The target is an archaeal nitrogen regulatory protein P-II. The site is mainly a helical face that mixes acidic and hydrophobic side chains, together with the loop that follows it.

Target sequence: MQEVIAIIRVNKMQSTKEALSEKGFYAMSAARALGRGKQRGLQYELKPEAPESLGYEGSGYMKYVPKRVLWITVRDDQLEAVVETIINANQTRKIGDGKIFVCPVENAIRVRTGEEGDAAII

Starting antibody Fv: VH: QVQLQQSGPRLVRPSQTLSLTCAISGDSIKRKVSEWSWIRQSPSRGLEWLGRTFAGGGPRNDYAVSVKSRITVNPDTSRNQFTLQLNSVTPEDTALYYCARHRILFKYFDIWGQGTLVTVSS VL: QSALTQPASVSGSPGQSITISCTGTSSDVGLMSYVSWYQQHPDKAPKVLLYEATKRASGVSSRFSGSKSGNTASLTISGLQAEDQADYHCSSLLNRYRWVFGGGTKLTVL

The two are predicted to dock like this:
Amino acid sequence: MQEVIAIIRVNKMQSTKEALSEKGFYAMSAARALGRGKQRGLQYELKPEAPESLGYEGSGYMKYVPKRVLWITVRDDQLEAVVETIINANQTRKIGDGKIFVCPVENAIRVRTGEEGDAAII
Amino acid sequence: QVQLQQSGPRLVRPSQTLSLTCAISGDSIKRKVSEWSWIRQSPSRGLEWLGRTFAGGGPRNDYAVSVKSRITVNPDTSRNQFTLQLNSVTPEDTALYYCARHRILFKYFDIWGQGTLVTVSS
Amino acid sequence: QSALTQPASVSGSPGQSITISCTGTSSDVGLMSYVSWYQQHPDKAPKVLLYEATKRASGVSSRFSGSKSGNTASLTISGLQAEDQADYHCSSLLNRYRWVFGGGTKLTVL
């Protein structure tokens, strides 16, 4: 049982979700995030009332870039399909394509029923 | 079922270029979760990994230090195959050559070609 | 100069258990965690038995088991059978990206 965590571009989130659905992966979680790396941040991402408190110098723009975090827990036999689907939907071969983290999951528990392991994630 | 079928000449003269081809069936060279390697076997050195490529090709290819100055491994996406070129061969390059698949999320070679015995001799 | 050292040969009788070692000659601490084991019969390509030191590949008999301790990974074959007579190779990733193989071990079933 593995958790797949993808940090991807905002404008790729919809196509990633559609590609995962085509492969039968419907259950996932998503959140907004700010990412910092070699890609420069966009100046207009800052709200006017907060720019100087974020630790940038003199330019009025932030060093962070808006991203989406997507995570999905899968069986071991589903891992390659999910990872490949996310790569195919997001790869441009340019800086900012994002990252995928694959983490082992010791156990999962369905709150409603008490089901554990792979049964809890279907 | 995934199979790797090798082809190429079995005799190469010293100082010439050894060229081999590995045709893929049941899988695609374009898969982002697969990497494709050349491995050779000789009585004196056993199995020796030579290098790998993936569907993007280019500067991310990795080669063994012992052959890095003489080797090129290229994908051919139009023919669903990949190639080995080893320049300036000597009799010490005489070996049984294999192609093999490695899945990036698992650290082993799960599918191997049939092997091609290449003799480097005058 | 292989980073992985195996014994040149081992032997055992049918029904016995035998163990083949794979010892790292590098200071790379992670080297033993990603050891894979291959069986190779004469005139055939290697076939994976184990990966990540202890996990069996699909369709591999439970007679094949793996372990690691310190700088050594081990392949154990229990209930030795005549068809187990083959060459056995260990492999891993050196410095996280370069594949290396041990020198191979010839198993003779007496």
């Amino acid at each position: 049982m593995q958790e797949v965590i993808a940090i991807i571009r905002v404008n790729k989130m919809q196509s990633t979700k559609e590609a995962l659905s085509e492969k039968g992966f419907y259950a996932m979680s998503a959140a907004r995030a700010l990412g910092r790396g070699k890609q420069r941040g966009l100046q207009y991402e800052l709200k006017p009332e907060a720019p100087e408190s974020l630790g940038y110098e003199g330019s009025g723009y932030m060093k962070y870039v808006p991203k989406r975090v997507l995570w999905i827990t899968v069986r071991d036999d589903q891992l390659e399909a999910v990872v490949e689907t996310i790569i195919n939907a997001n790869q441009t071969r340019k800086i900012g394509d994002g990252k995928i983290f694959v983490c082992p999951v010791e156990n999962a528990i369905r709150v409603r029923t008490g089901e554990e392991g792979d049964a809890a994630i279907i | 079922q995934v199979q790797l079928q090798q082809s190429g000449p079995r005799l190469v003269r010293p100082s010439q270029t050894l060229s081999l081809t590995c045709a893929i069936s049941g899988d695609s060279i374009k898969r982002k979760v697969s990497e494709w390697s050349w491995i050779r076997q000789s009585p004196s050195r056993g199995l020796e990994w030579l290098g790998r490529t993936f569907a993007g090709g280019g500067p991310r290819n990795d080669y063994a230090v012992s052959v890095k100055s003489r080797i090129t491994v290229n994908p051919d996406t139009s023919r669903n195959q990949f190639t080995l070129q080893l320049n300036s061969v000597t009799p010490e390059d005489t070996a049984l050559y294999y192609c093999a698949r490695h899945r990036i999320l698992f650290k082993y070679f799960d599918i191997w070609g049939q092997g091609t015995l290449v003799t480097v001799s005058s | 100069q292989s980073a992985l050292t195996q014994p040149a040969s081992v032997s055992g009788s049918p029904g016995q258990s035998i163990t083949i070692s794979c010892t790292g000659t590098s200071s790379d601490v992670g080297l033993m965690s990603y050891v894979s084991w291959y069986q190779q019969h004469p005139d055939k390509a290697p076939k994976v038995l184990l990966y990540e030191a202890t996990k069996r590949a699909s369709g591999v008999s439970s007679r094949f088991s793996g372990s690691k301790s310190g700088n050594t990974a081990s392949l154990t074959i229990s209930g030795l059978q005549a068809e187990d007579q083959a060459d056995y190779h260990c492999s891993s990733l050196l410095n996280r990206y370069r594949w290396v193989f041990g020198g191979g071990t010839k198993l003779t079933v007496l």

All structures and binding changes here are computational predictions, not experimental observations. Binder residues are marked HC (heavy chain) or LC (light chain), and unmarked residues belong to the target. Numbering is sequential along each chain.

At the start, HC R31 and HC R103 form salt bridges with E84 and E80, respectively. HC V33 lies against both glutamates, HC L105 covers L79, E80 and V83, and HC F106 rests on E80. HC K32 reaches past I87 to Q91. Each mutant is compared with its parent, the best design so far.

HC V33F+A55G is predicted to be unfavorable for binding. In the parent, HC V33 fits against E80 and E84, while HC A55 only grazes R93. The mutant cannot be placed reliably. Phenylalanine may crowd the helix, but either mutation could be responsible.

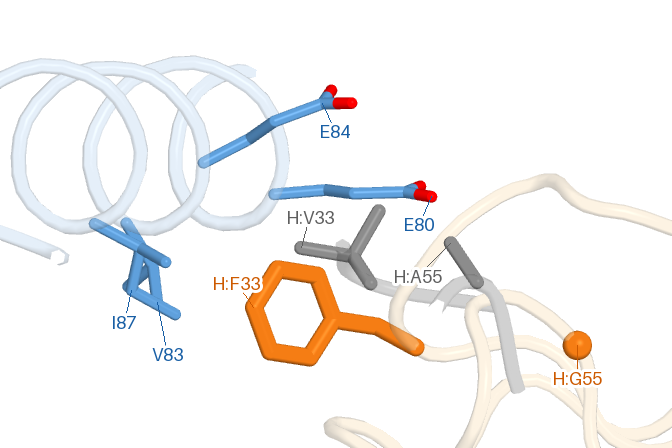
HC V33F+A55G near E80, V83, E84 and I87, with old side chains gray, new ones orange and target residues blue. These views use one predicted model apiece and draw its polar contacts as dashes; the text counts only contacts that most of the models share.

As a result of HC L105D+F106L, predicted affinity decreases. No dependable pose emerges. Aspartate would put a negative charge beside E80 and remove hydrophobic cover from L79 and V83, though losing the aromatic ring against E80 may also matter.

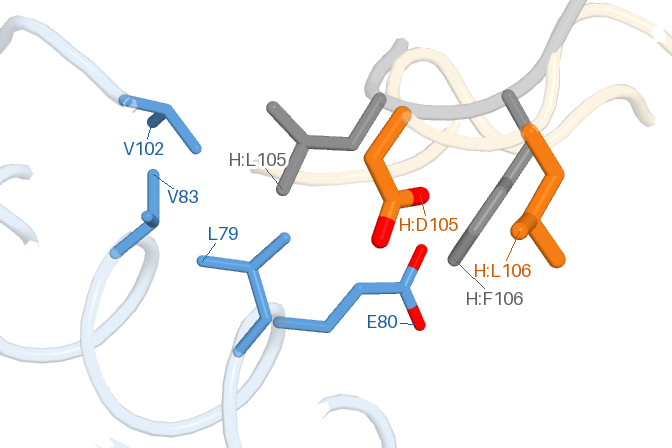
HC L105D+F106L laid onto the parent's pose, with L79, E80, V83 and V102.

With HC V33Y+L105M on the binder, computed affinity falls relative to the parent. Two branched aliphatic side chains on the helix give way to a bulky ring and a flexible chain. They may fit less well, but the new contacts are uncertain.

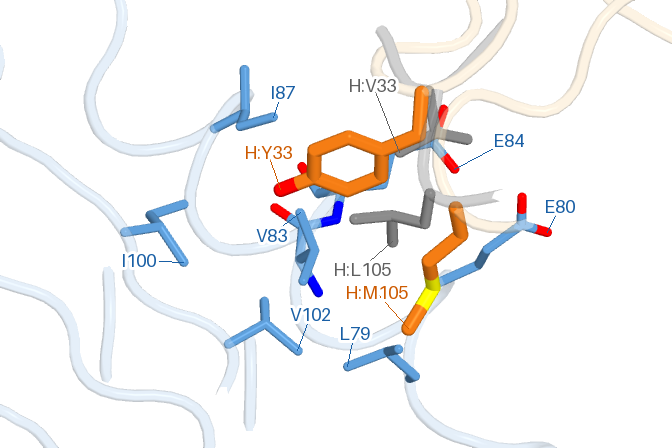
HC V33Y+L105M laid onto the parent's pose, near L79, E80, V83, E84 and I87.

The HC R103Q mutant, modelled with the target, is seemingly a weaker binder. Its binding mode is unresolved, but neutral glutamine cannot replace arginine's salt bridge to E80. That charge pair probably helps anchor CDR-H3.

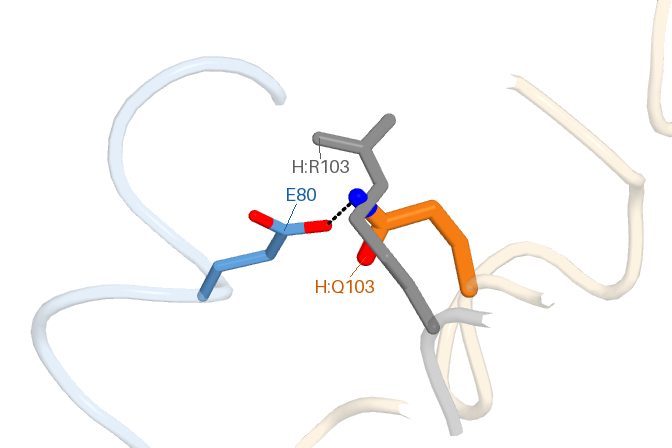
HC R103Q beside E80.

HC V33Y+F106M is expected to be unfavorable for binding. Both original side chains touch E80, and the mutant has no convincing pose. Another loss with a ring at HC position 33 suggests limited room there, although the second mutation clouds that reading.

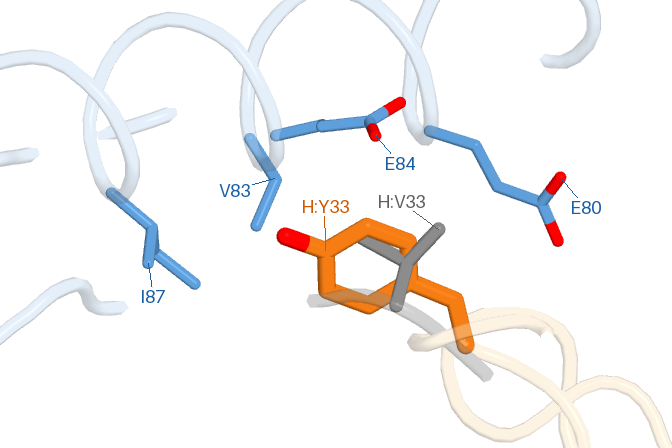
HC V33Y with E80, V83, E84 and I87.

As a result of HC K32V, predicted affinity increases greatly. Lysine hydrogen-bonds to Q91 and makes a backbone hydrogen bond with E84, but its positive charge sits near R93. Valine gives up those bonds and packs against E84 and I87, while HC G56 gains a backbone hydrogen bond with Q91. In this background, the new bond and relief of repulsion plausibly outweigh the losses. This mutant becomes the parent.

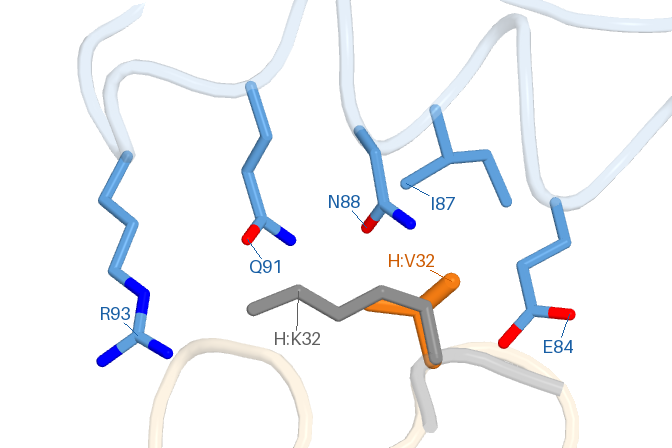
HC K32V with E84, I87, N88, Q91 and R93.

With HC R31Q+F106Y, computed affinity drops far below the parent's. In that parent, HC R31 pairs with both E80 and E84, and HC F106 lies against L79. The mutant's placement is uncertain. Removing the charge and bringing a hydroxyl toward a hydrophobic contact could both be costly.

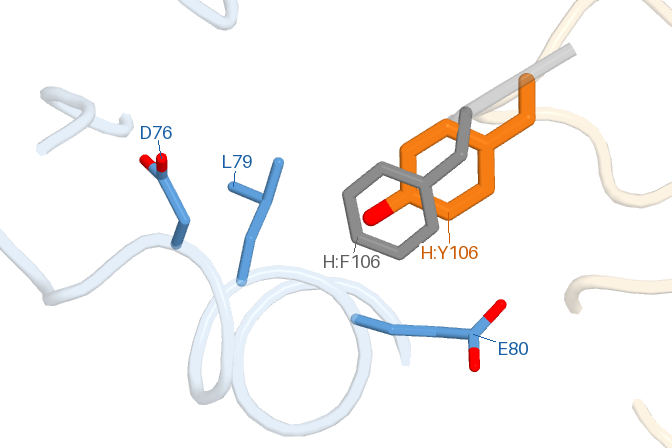
HC F106Y with D76, L79 and E80.

Modelled in complex, HC G56S+R103E appears to be a much weaker binder. It yields no trustworthy pose. Glutamate would turn the salt bridge with E80 into a repulsion, and serine may disturb the backbone geometry that lets HC G56 bond to Q91.

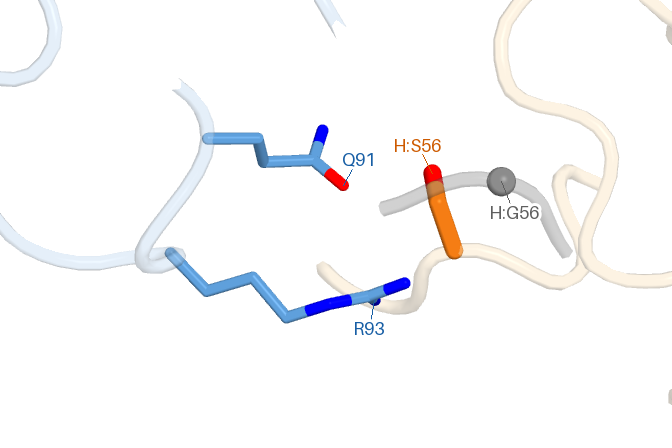
HC G56S with Q91 and R93.

HC G58N+H102Y is predicted to be favorable for binding. Neither original residue has a steady target contact. Afterward, HC N58 just brushes R93 and HC Y102 still has none, so the contacts do not explain the gain. Both mutations are carried forward.

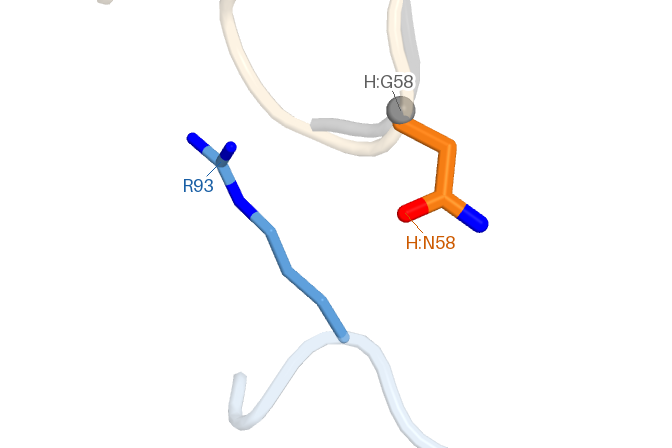
HC G58N beside R93.

As a result of HC R31Q+N58E, modelled affinity decreases. HC Q31 retains only a faint contact with E84, where arginine bridged both glutamates. HC E58 could in principle pair with R93, yet it merely skims it, as asparagine did. The lost salt bridges are the likelier cause, though neither mutation is tested alone.

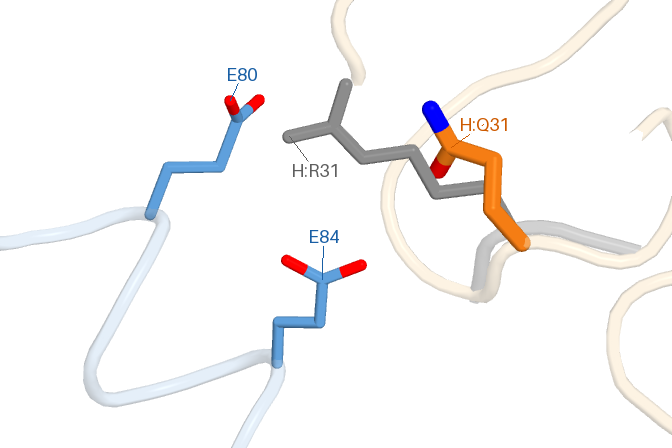
HC R31Q with E80 and E84.

With HC G57S, expected affinity is lower than the parent's. Serine keeps the backbone hydrogen bond with R93 and adds packing and a hydrogen bond to Q91, and HC F106 gains contact with L79. However, HC G56 loses its bond to Q91 and HC R31 its salt bridge to E80. The local gains seem to cost more valuable contacts elsewhere.

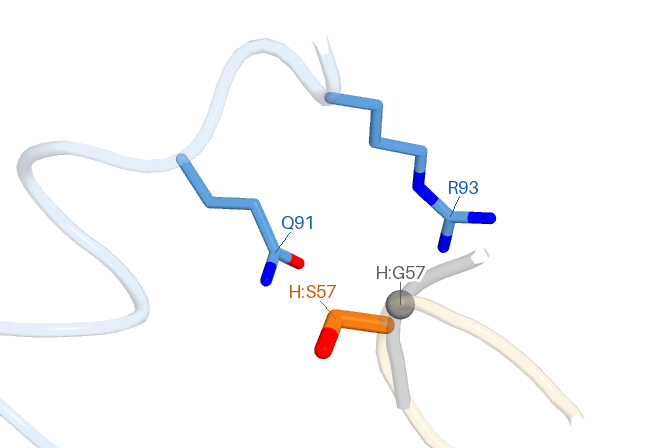
HC G57S with Q91 and R93.

The HC V32K+S34L mutant, as modelled, is seemingly a stronger binder. The restored lysine recovers its hydrogen bonds with E84 and Q91 and packs along E84, I87 and now N88, despite again lying near R93. HC L34 lightly touches E80, where serine had no steady contact. HC V33 gains V83 and HC F106 gains L79, while HC R31 loses its bridge to E80. Leucine may seat the loop in a way that suits lysine, but their contributions are not separated. This is the new parent.

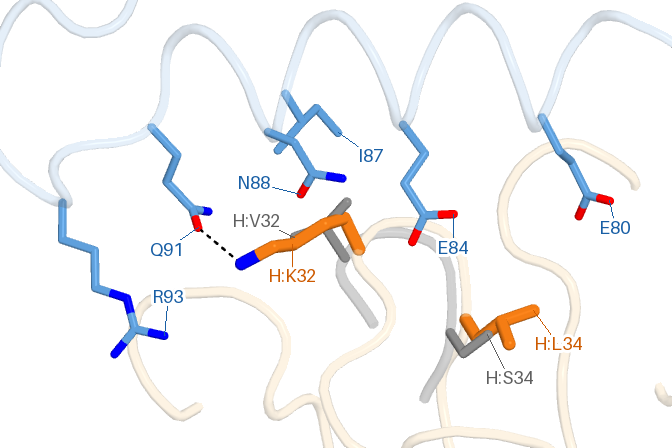
HC V32K+S34L with E80, E84, I87, N88, Q91 and R93.

HC K32V+V33F is predicted to be strongly unfavorable for binding. HC V32 keeps the packing with E84 and I87 but drops lysine's hydrogen bonds and its contact with N88. HC F33 meets both glutamates but misses V83, and HC R31 no longer packs against E84. The ring may displace the loop, or valine may suit this parent less than it did the starting design.

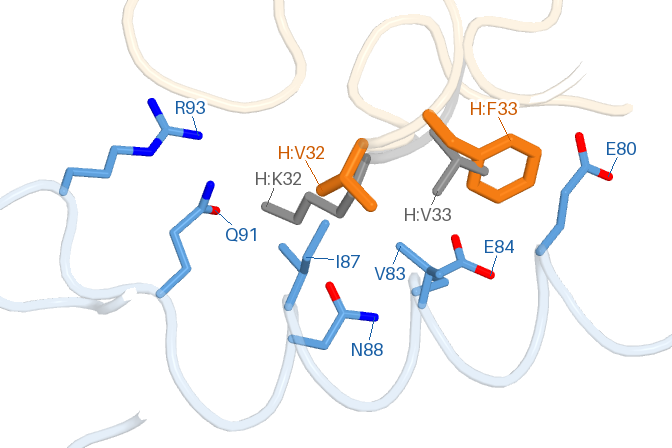
HC K32V+V33F with E80, V83, E84, I87, N88, Q91 and R93.

As a result of HC V33A+R103L, computed affinity decreases sharply. No reliable complex is obtained. Alanine would fill less of the space against E80, V83 and E84, and leucine cannot form the salt bridge to E80, so two neighboring anchors probably weaken together.

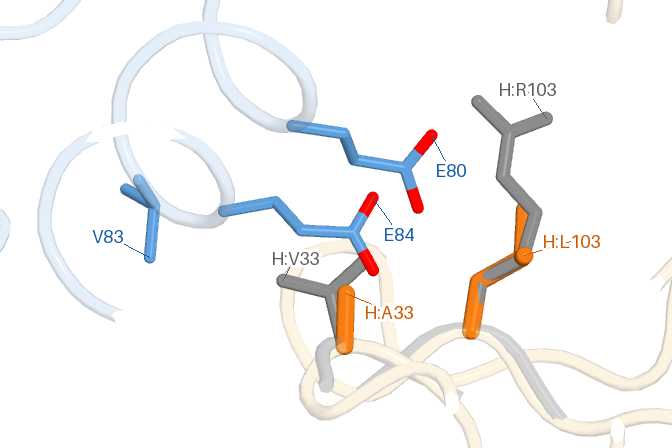
HC V33A+R103L laid onto the parent's pose, with E80, V83 and E84.

With HC K32Y + LC S33N, predicted affinity falls relative to the parent. Tyrosine contacts I87 and hydrogen-bonds to Q91 but lacks lysine's contacts with E84 and N88. Packing of HC R31 with E84 and of HC V33 with V83 also disappears, as does the bond from HC G56 to Q91. LC position 33 has no steady target contact before or after, which makes the tyrosine the likelier cause.

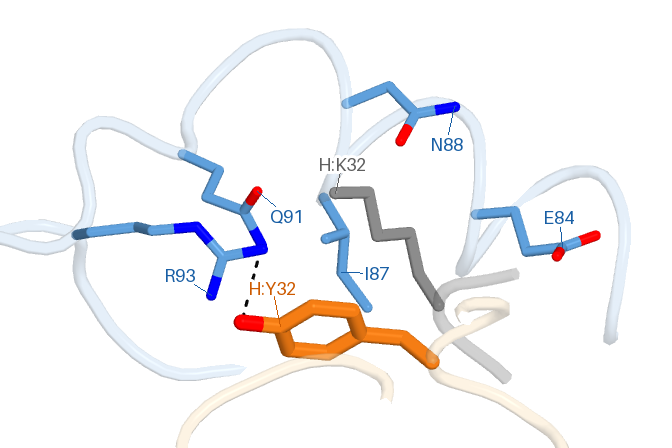
HC K32Y with E84, I87, N88, Q91 and R93.

The best design overall is HC S34L+G58N+H102Y, with HC position 32 back at its original lysine. It is predicted to bind far better than the start, and its interface is modelled with confidence.

Final sequence: VH: QVQLQQSGPRLVRPSQTLSLTCAISGDSIKRKVLEWSWIRQSPSRGLEWLGRTFAGGNPRNDYAVSVKSRITVNPDTSRNQFTLQLNSVTPEDTALYYCARYRILFKYFDIWGQGTLVTVSS VL: QSALTQPASVSGSPGQSITISCTGTSSDVGLMSYVSWYQQHPDKAPKVLLYEATKRASGVSSRFSGSKSGNTASLTISGLQAEDQADYHCSSLLNRYRWVFGGGTKLTVL

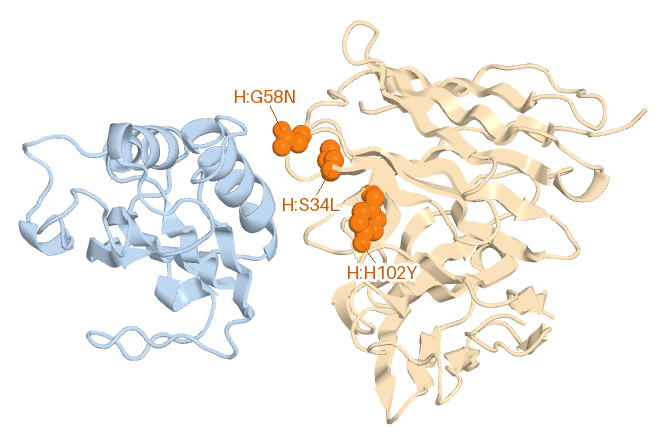
The final complex, with the target pale blue, the binder pale orange and the side chains of HC S34L+G58N+H102Y as orange spheres.

For this target, the predictions favor positive side chains facing the acidic helix: HC R31 at E84, HC R103 at E80 and LC K55 at D76. They also favor hydrophobic packing around L79 and V83, supplied by a compact HC V33 together with HC L105 and HC F106.

At HC position 32, the preference appears to depend on context. Valine is favored in the starting background, while lysine does well alongside HC L34, and both pack against I87. Near Q91 and R93, the models favor keeping HC G56 and HC G57, which can contribute through backbone hydrogen bonds. HC N58 and HC Y102 are favored as a pair, for no clear structural reason.

The changes to avoid are neutralizing or reversing either arginine, putting an acid against the hydrophobic patch, and placing aromatic rings at HC positions 32 or 33. Apart from the loss of HC R103, these warnings rest on paired mutations, so their individual costs remain uncertain.